# Reshaping a minibinder for a EutN/CcmL microcompartment protein

The target was a EutN/CcmL family protein from Actinomycetes, a family known for capping the corners of bacterial microcompartment shells.

Target sequence: MRLGKVTGQVVSTAKDPSLAGLTLLVVEPLLPGDPNREPFVAADLVGAGRGEVVLCVMGSAAREAAATRGAVVDCAAVAIADSVIDAGDVVYSK

Starting binder, 69 residues: SMLRARLVARMNEVLHGDDYEKAFQELVDFLRENKSRLSESDWVNVVMAMVKSGYPEEDYAEVMDIYDQ

The site considered here included the target's N-terminus, Leu31 in a loop, strand residues Leu55 and Val57, helical Ala61 and Glu64, and the stretch from Val78 to Gly88. All structures and changes in binding were computed, not measured. Each step applied a swap to the incumbent, the best design up to that point.

## Step 1: p.Met64Tyr

Binder Met64, in helix 4, became an aromatic tyrosine. It had no assignable contacts, because the starting design could not be placed reliably on the target. With this swap, the binder was predicted to bind more loosely. Its placement remained uncertain, leaving the loss unexplained.

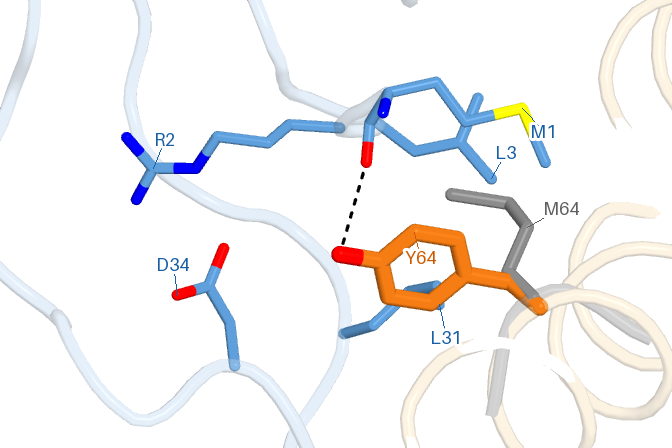
Overlay for p.Met64Tyr, with the old side chain gray, the new one orange, and target Met1, Arg2, Leu3, Leu31 and Asp34 blue. These views use one predicted model apiece and draw its polar contacts as dashes; a bond that most other predictions lack is treated as absent in the text.

## Step 2: p.Leu31Val

The binder's own Leu31, in helix 2 and also without known partners, was shortened to valine. Predicted binding was worse than the incumbent's. No dependable pose emerged, though valine's weaker preference for helices may have mattered.

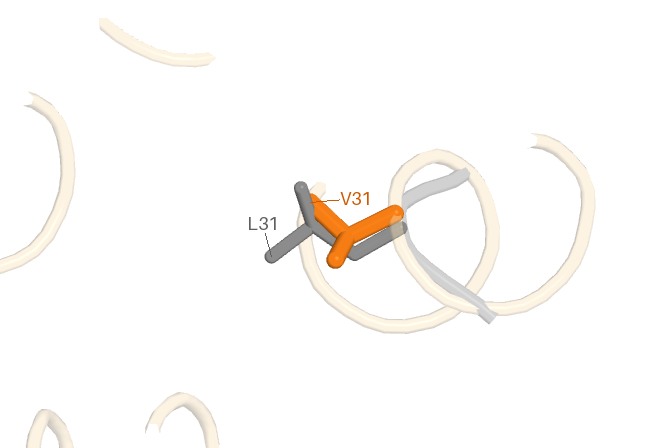
Overlay for p.Leu31Val, with no target residue near enough to draw.

## Step 3: p.Tyr67Trp

Binder Tyr67 in helix 4, whose contacts were likewise unknown, became the larger tryptophan. In the model, this appeared to impair binding. The complex was still too uncertain to show why.

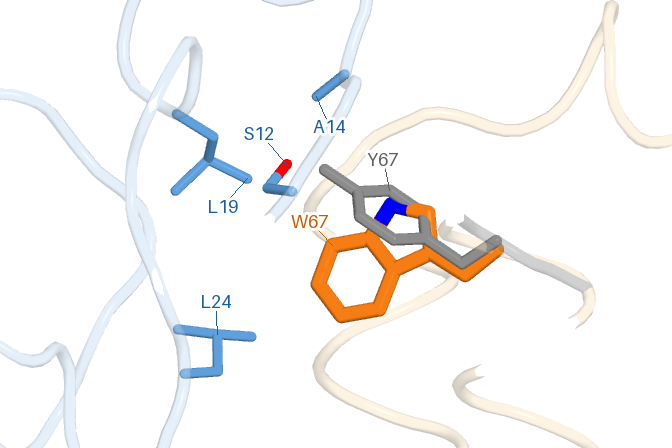
Overlay for p.Tyr67Trp with target Ser12, Ala14, Leu19 and Leu24.

## Step 4: p.Met64Lys

Binder Met64, still without defined partners, was exchanged for positively charged lysine. The computed effect was unfavorable for binding. Like tyrosine, lysine gave no trustworthy pose to interpret, and the starting design remained the incumbent.

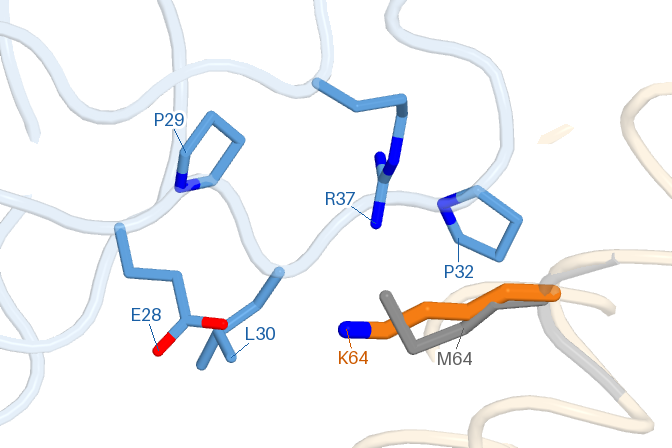
Overlay for p.Met64Lys with target Glu28, Pro29, Leu30, Pro32 and Arg37.

## Step 5: p.Tyr55His

Binder Tyr55, in the loop between helices 3 and 4, had no established contacts and became histidine. The binder was now predicted to bind more tightly, and this variant became the incumbent. A credible pose appeared, with His55 forming a backbone-to-backbone hydrogen bond with target Ala87. The smaller ring may have helped the loop settle, but a backbone bond does not itself explain a side-chain preference.

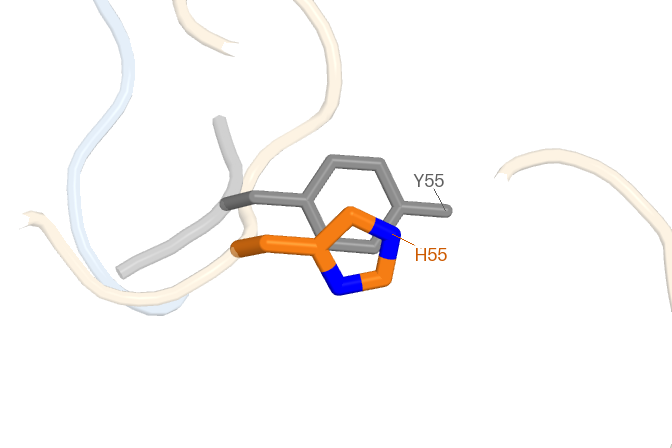
Overlay for p.Tyr55His, with no target residue within drawing range.

## Step 6: p.Asp68Glu

Binder Asp68, in helix 4, hydrogen-bonded to the backbone of target Met1 and was lengthened to glutamate. Modelled binding fell far below the incumbent's. The pose became unreliable again. Since the charge was unchanged, the contact probably depended on aspartate's shorter reach.

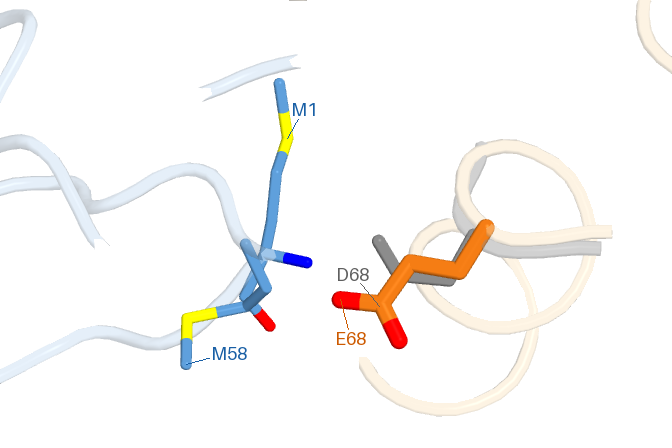
Overlay for p.Asp68Glu with target Met1 and Met58.

## Step 7: p.Glu57Asp

Binder Glu57, in helix 4, rested against target Leu31 and hydrogen-bonded to the Gly33 backbone. Its own backbone bonded to target Asp86, whose negative charge lay close to its own. Shortening it to aspartate appeared to impair modelled binding severely. No firm pose survived. Aspartate may have kept the repulsion while losing glutamate's compensating contacts.

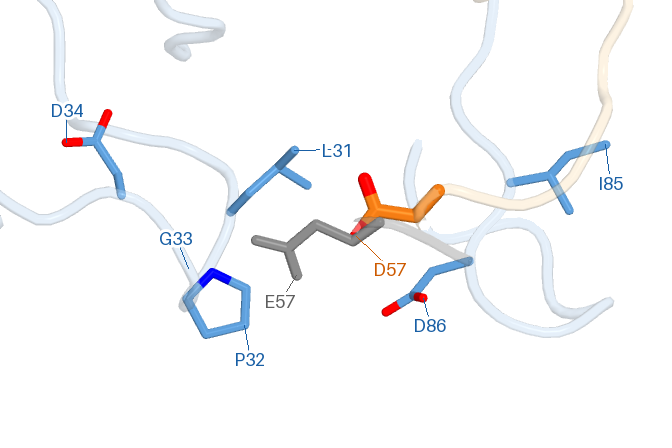
Close-up of p.Glu57Asp with target Leu31, Pro32, Gly33, Asp34, Ile85 and Asp86.

## Step 8: p.Glu57Arg

The same glutamate, beside target Leu31, Gly33 and Asp86, became arginine, reversing its charge. The predicted effect on binding was unfavorable, and the binder could not be placed with confidence. Arginine might in principle pair with Asp86, but its bulk may have been hard to accommodate.

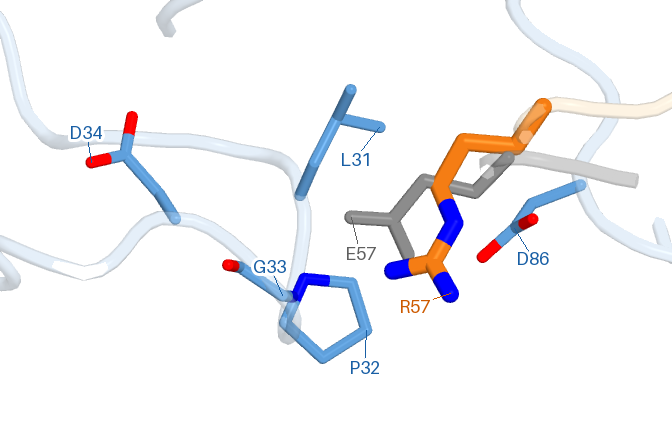
Close-up of p.Glu57Arg with target Leu31, Pro32, Gly33, Asp34 and Asp86.

## Step 9: p.Lys52Phe

Binder Lys52, in helix 3, only grazed target Ser83 and Ile85. With phenylalanine in its place, the binder was expected to bind more loosely. The pose lost its definition, a result that lysine's faint contacts did not explain.

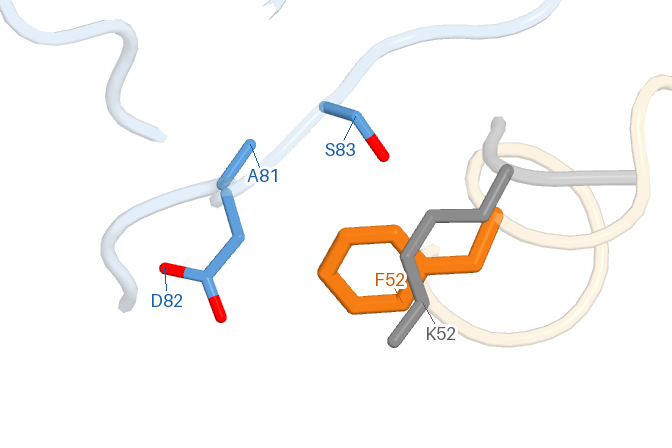
Close-up of p.Lys52Phe with target Ala81, Asp82 and Ser83.

## Step 10: p.Glu57Ala

Binder Glu57, with its contacts to target Leu31, Gly33 and Asp86, was trimmed to alanine. Predicted binding was far better than the incumbent's, and the swap was carried forward.

Ala57 gave up the Gly33 bond but nestled against Leu31 and Asp86, keeping its backbone bond to the latter. Binder Pro56 gained packing on target Ala87, and binder Tyr60 a hydrogen bond to the target's Ile85 backbone. Together, the variants at position 57 suggested that a small, uncharged residue fitted best, avoiding both aspartate's repulsion and arginine's bulk.

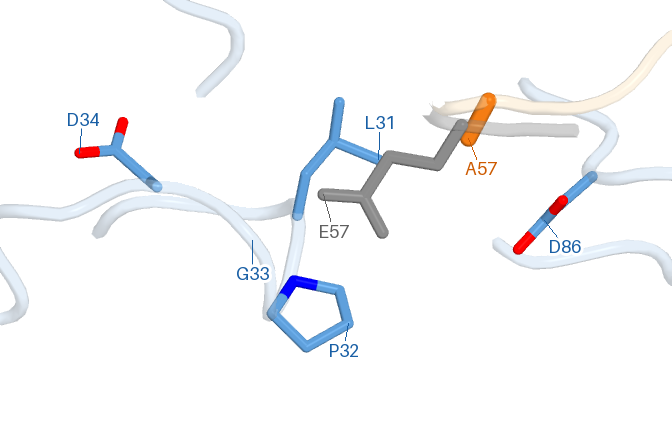
Close-up of p.Glu57Ala with target Leu31, Pro32, Gly33, Asp34 and Asp86.

## Step 11: p.Tyr60Phe

Binder Tyr60, in helix 4, lay against target Leu31 and hydrogen-bonded to the Ile85 backbone. Phenylalanine kept the ring without the hydroxyl, and in the model this greatly impaired binding. No reliable pose remained, suggesting that the hydroxyl helped anchor the binder.

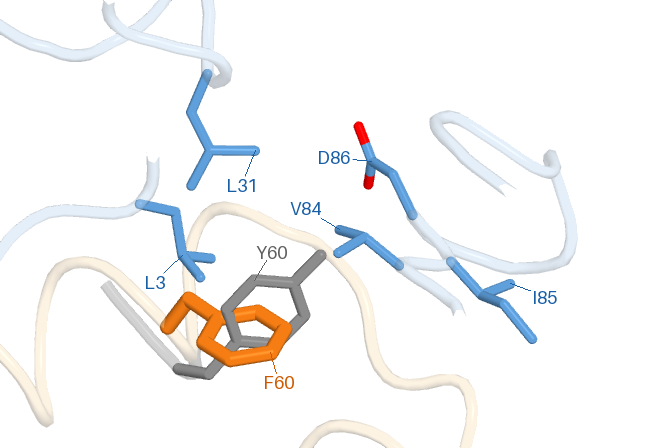
Overlay for p.Tyr60Phe with target Leu3, Leu31, Val84, Ile85 and Asp86.

## Step 12: p.Glu40Thr

Binder Glu40, in helix 3, brushed target Val57, Ala61, Glu64 and Val78, and was replaced by threonine. The computed effect was strongly favorable for binding, making this the new incumbent.

Thr40 hydrogen-bonded to target Glu64. Binder Val44 gained packing on target Val78, while binder Tyr67 lost its packing on target Val57. A short, neutral hydrogen-bond donor probably suited the neighboring acid better than another acid had.

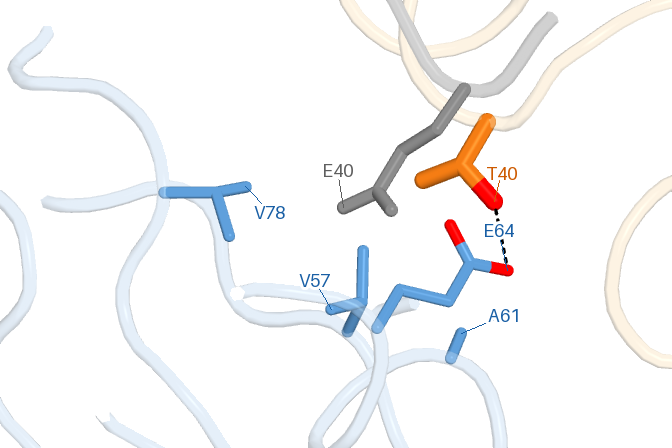
Close-up of p.Glu40Thr with target Val57, Ala61, Glu64 and Val78.

## Step 13: p.Asp68Tyr

Binder Asp68, which both packed against target Met1 and bonded to its backbone, became tyrosine. The binder was predicted to bind far more loosely, and its placement became uncertain. As with glutamate, a longer side chain presumably could not reproduce aspartate's fit.

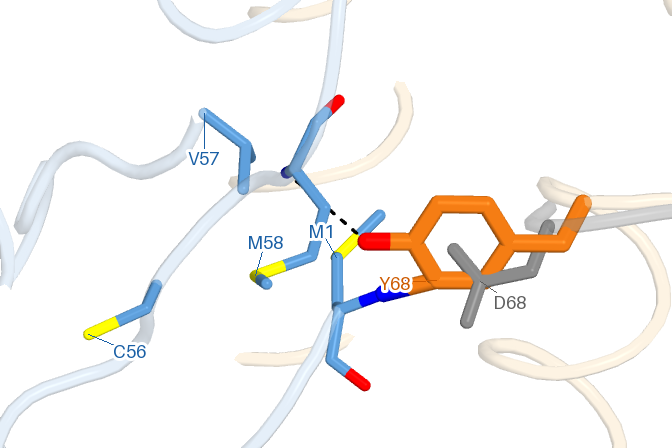
Close-up of p.Asp68Tyr with target Met1, Cys56, Val57 and Met58.

## Step 14: p.Val44Ala

Binder Val44, in helix 3, sat against target Leu55 and Val78 and was reduced to alanine. Computed binding was far worse than the incumbent's. Ala44 made only glancing contact with those residues and target Met1, so it probably left this hydrophobic patch underfilled.

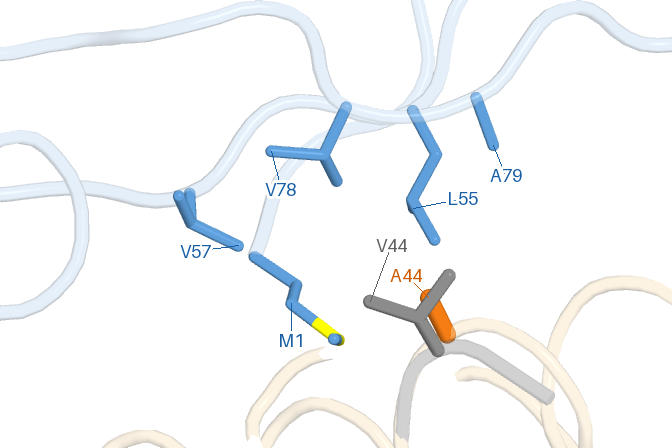
Close-up of p.Val44Ala with target Met1, Leu55, Val57, Val78 and Ala79.

## Step 15: p.Met48Ile

Binder Met48, a turn further along helix 3, covered target Leu55, Ala79 and Ala81. Modelling isoleucine there indicated severely impaired binding. Ile48 retained both alanine contacts but lost Leu55. Although both side chains are hydrophobic, the branched one apparently lacked methionine's reach and flexibility.

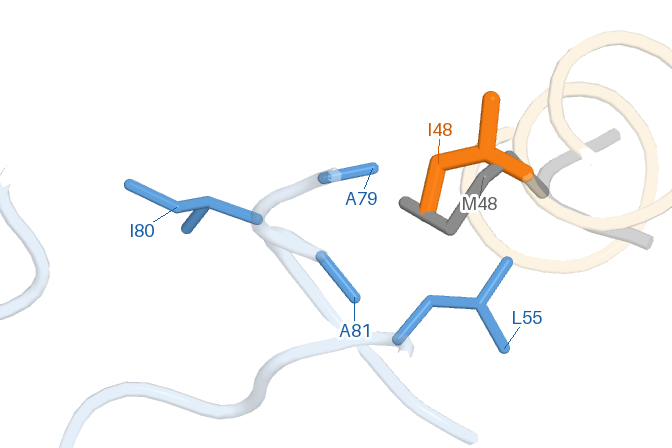
Close-up of p.Met48Ile with target Leu55, Ala79, Ile80 and Ala81.

## Step 16: p.Tyr60His

Binder Tyr60, bridging target Leu31 and the Ile85 backbone, became histidine. The predicted effect on binding was strongly unfavorable. His60 merely skimmed Ile85, without the hydrogen bond or the Leu31 packing, and binder Pro56 lost its packing on target Ala87. Taken with phenylalanine, this suggested that the position needed a polar group at tyrosine's full length.

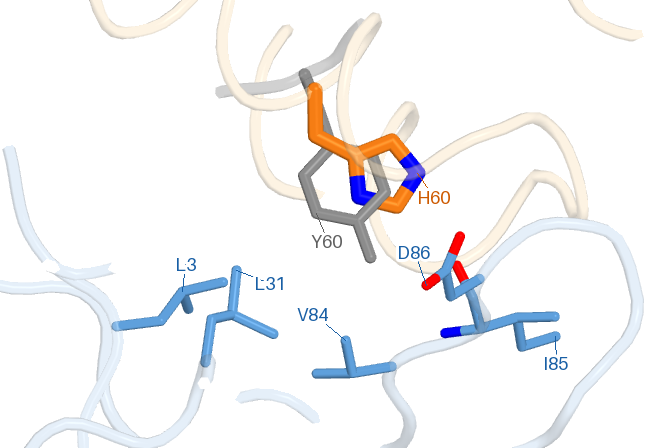
Close-up of p.Tyr60His with target Leu3, Leu31, Val84, Ile85 and Asp86.

## Step 17: p.Pro56Asp

Binder Pro56, in the loop, leaned on target Ala87 and became aspartate. The binder was predicted to bind more loosely, so the incumbent stayed.

Asp56 packed against target Ile85, Asp86 and Ala87 and bonded to the backbones of Ala87 and Gly88, but it and binder Glu58 now lay near negatively charged Asp86. Binder Val51 moved from target Val84 to Ala81, and binder Ala57 gained a backbone bond to Ile85. Meanwhile, binder Val51 and Gly54 lost their backbone bonds to Ile85 and Gly88, respectively. Repulsion and the loss of proline's rigidity probably outweighed the new contacts.

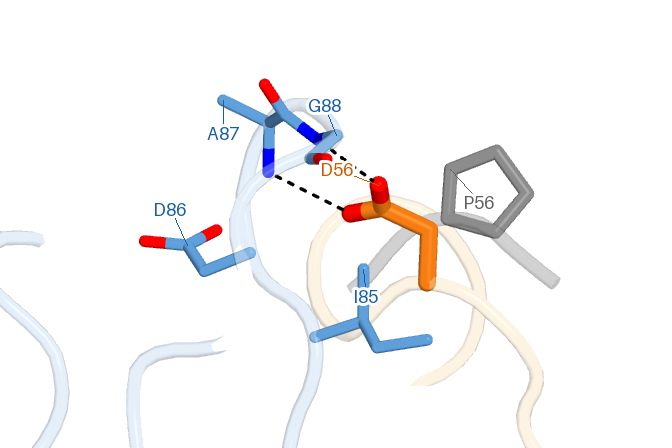
Overlay for p.Pro56Asp with target Ile85, Asp86, Ala87 and Gly88.

## The resulting design

The best design was p.Glu40Thr/p.Tyr55His/p.Glu57Ala, reached in step 12. It had a confidently modelled interface and was predicted to bind far better than the start.

Final sequence: SMLRARLVARMNEVLHGDDYEKAFQELVDFLRENKSRLSTSDWVNVVMAMVKSGHPAEDYAEVMDIYDQ

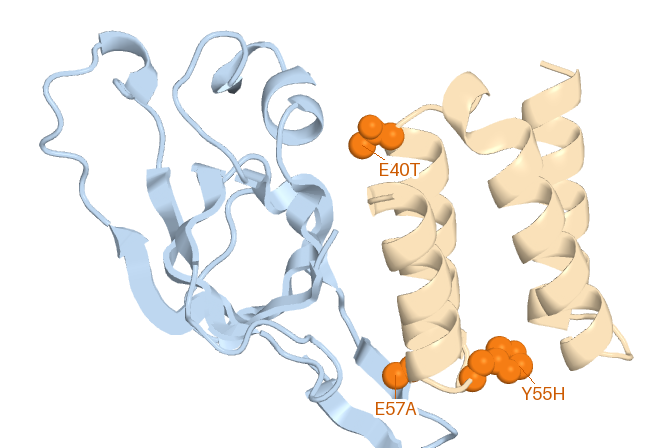
The whole final complex, with the target pale blue, the binder pale orange, and side chains that differ from the start as orange spheres.

## What this target wants from a binder

Along binder helix 3, the predictions favored a short, neutral donor, Thr40, facing target Glu64. They also favored closely fitted hydrophobic side chains: Val44 on target Leu55 and Val78, and flexible Met48 across Leu55, Ala79 and Ala81. Binder Val47, on target Met1 and Leu55, and Val51, on target Val84, extended this surface but were never varied.

Around the loop, the modelled interface relied on backbone bonds from binder Val51, Gly54, His55 and Ala57 to target residues Ile85 through Gly88. Histidine was preferred to tyrosine at 55, proline to aspartate at 56, and small, uncharged alanine at 57.

In helix 4, the predictions favored Tyr60, with its ring on target Leu31 and its hydroxyl reaching the Ile85 backbone. Binder Met64, Tyr67 and Asp68 gathered around target Met1, with short aspartate bonding to its backbone.

The predictions argued against acids near target Glu64 or Asp86, arginine at binder position 57, shrinking Val44, branching at 48, and lengthening Asp68. Even conservative swaps were costly in the models when they altered a side chain's reach or removed an anchoring hydroxyl.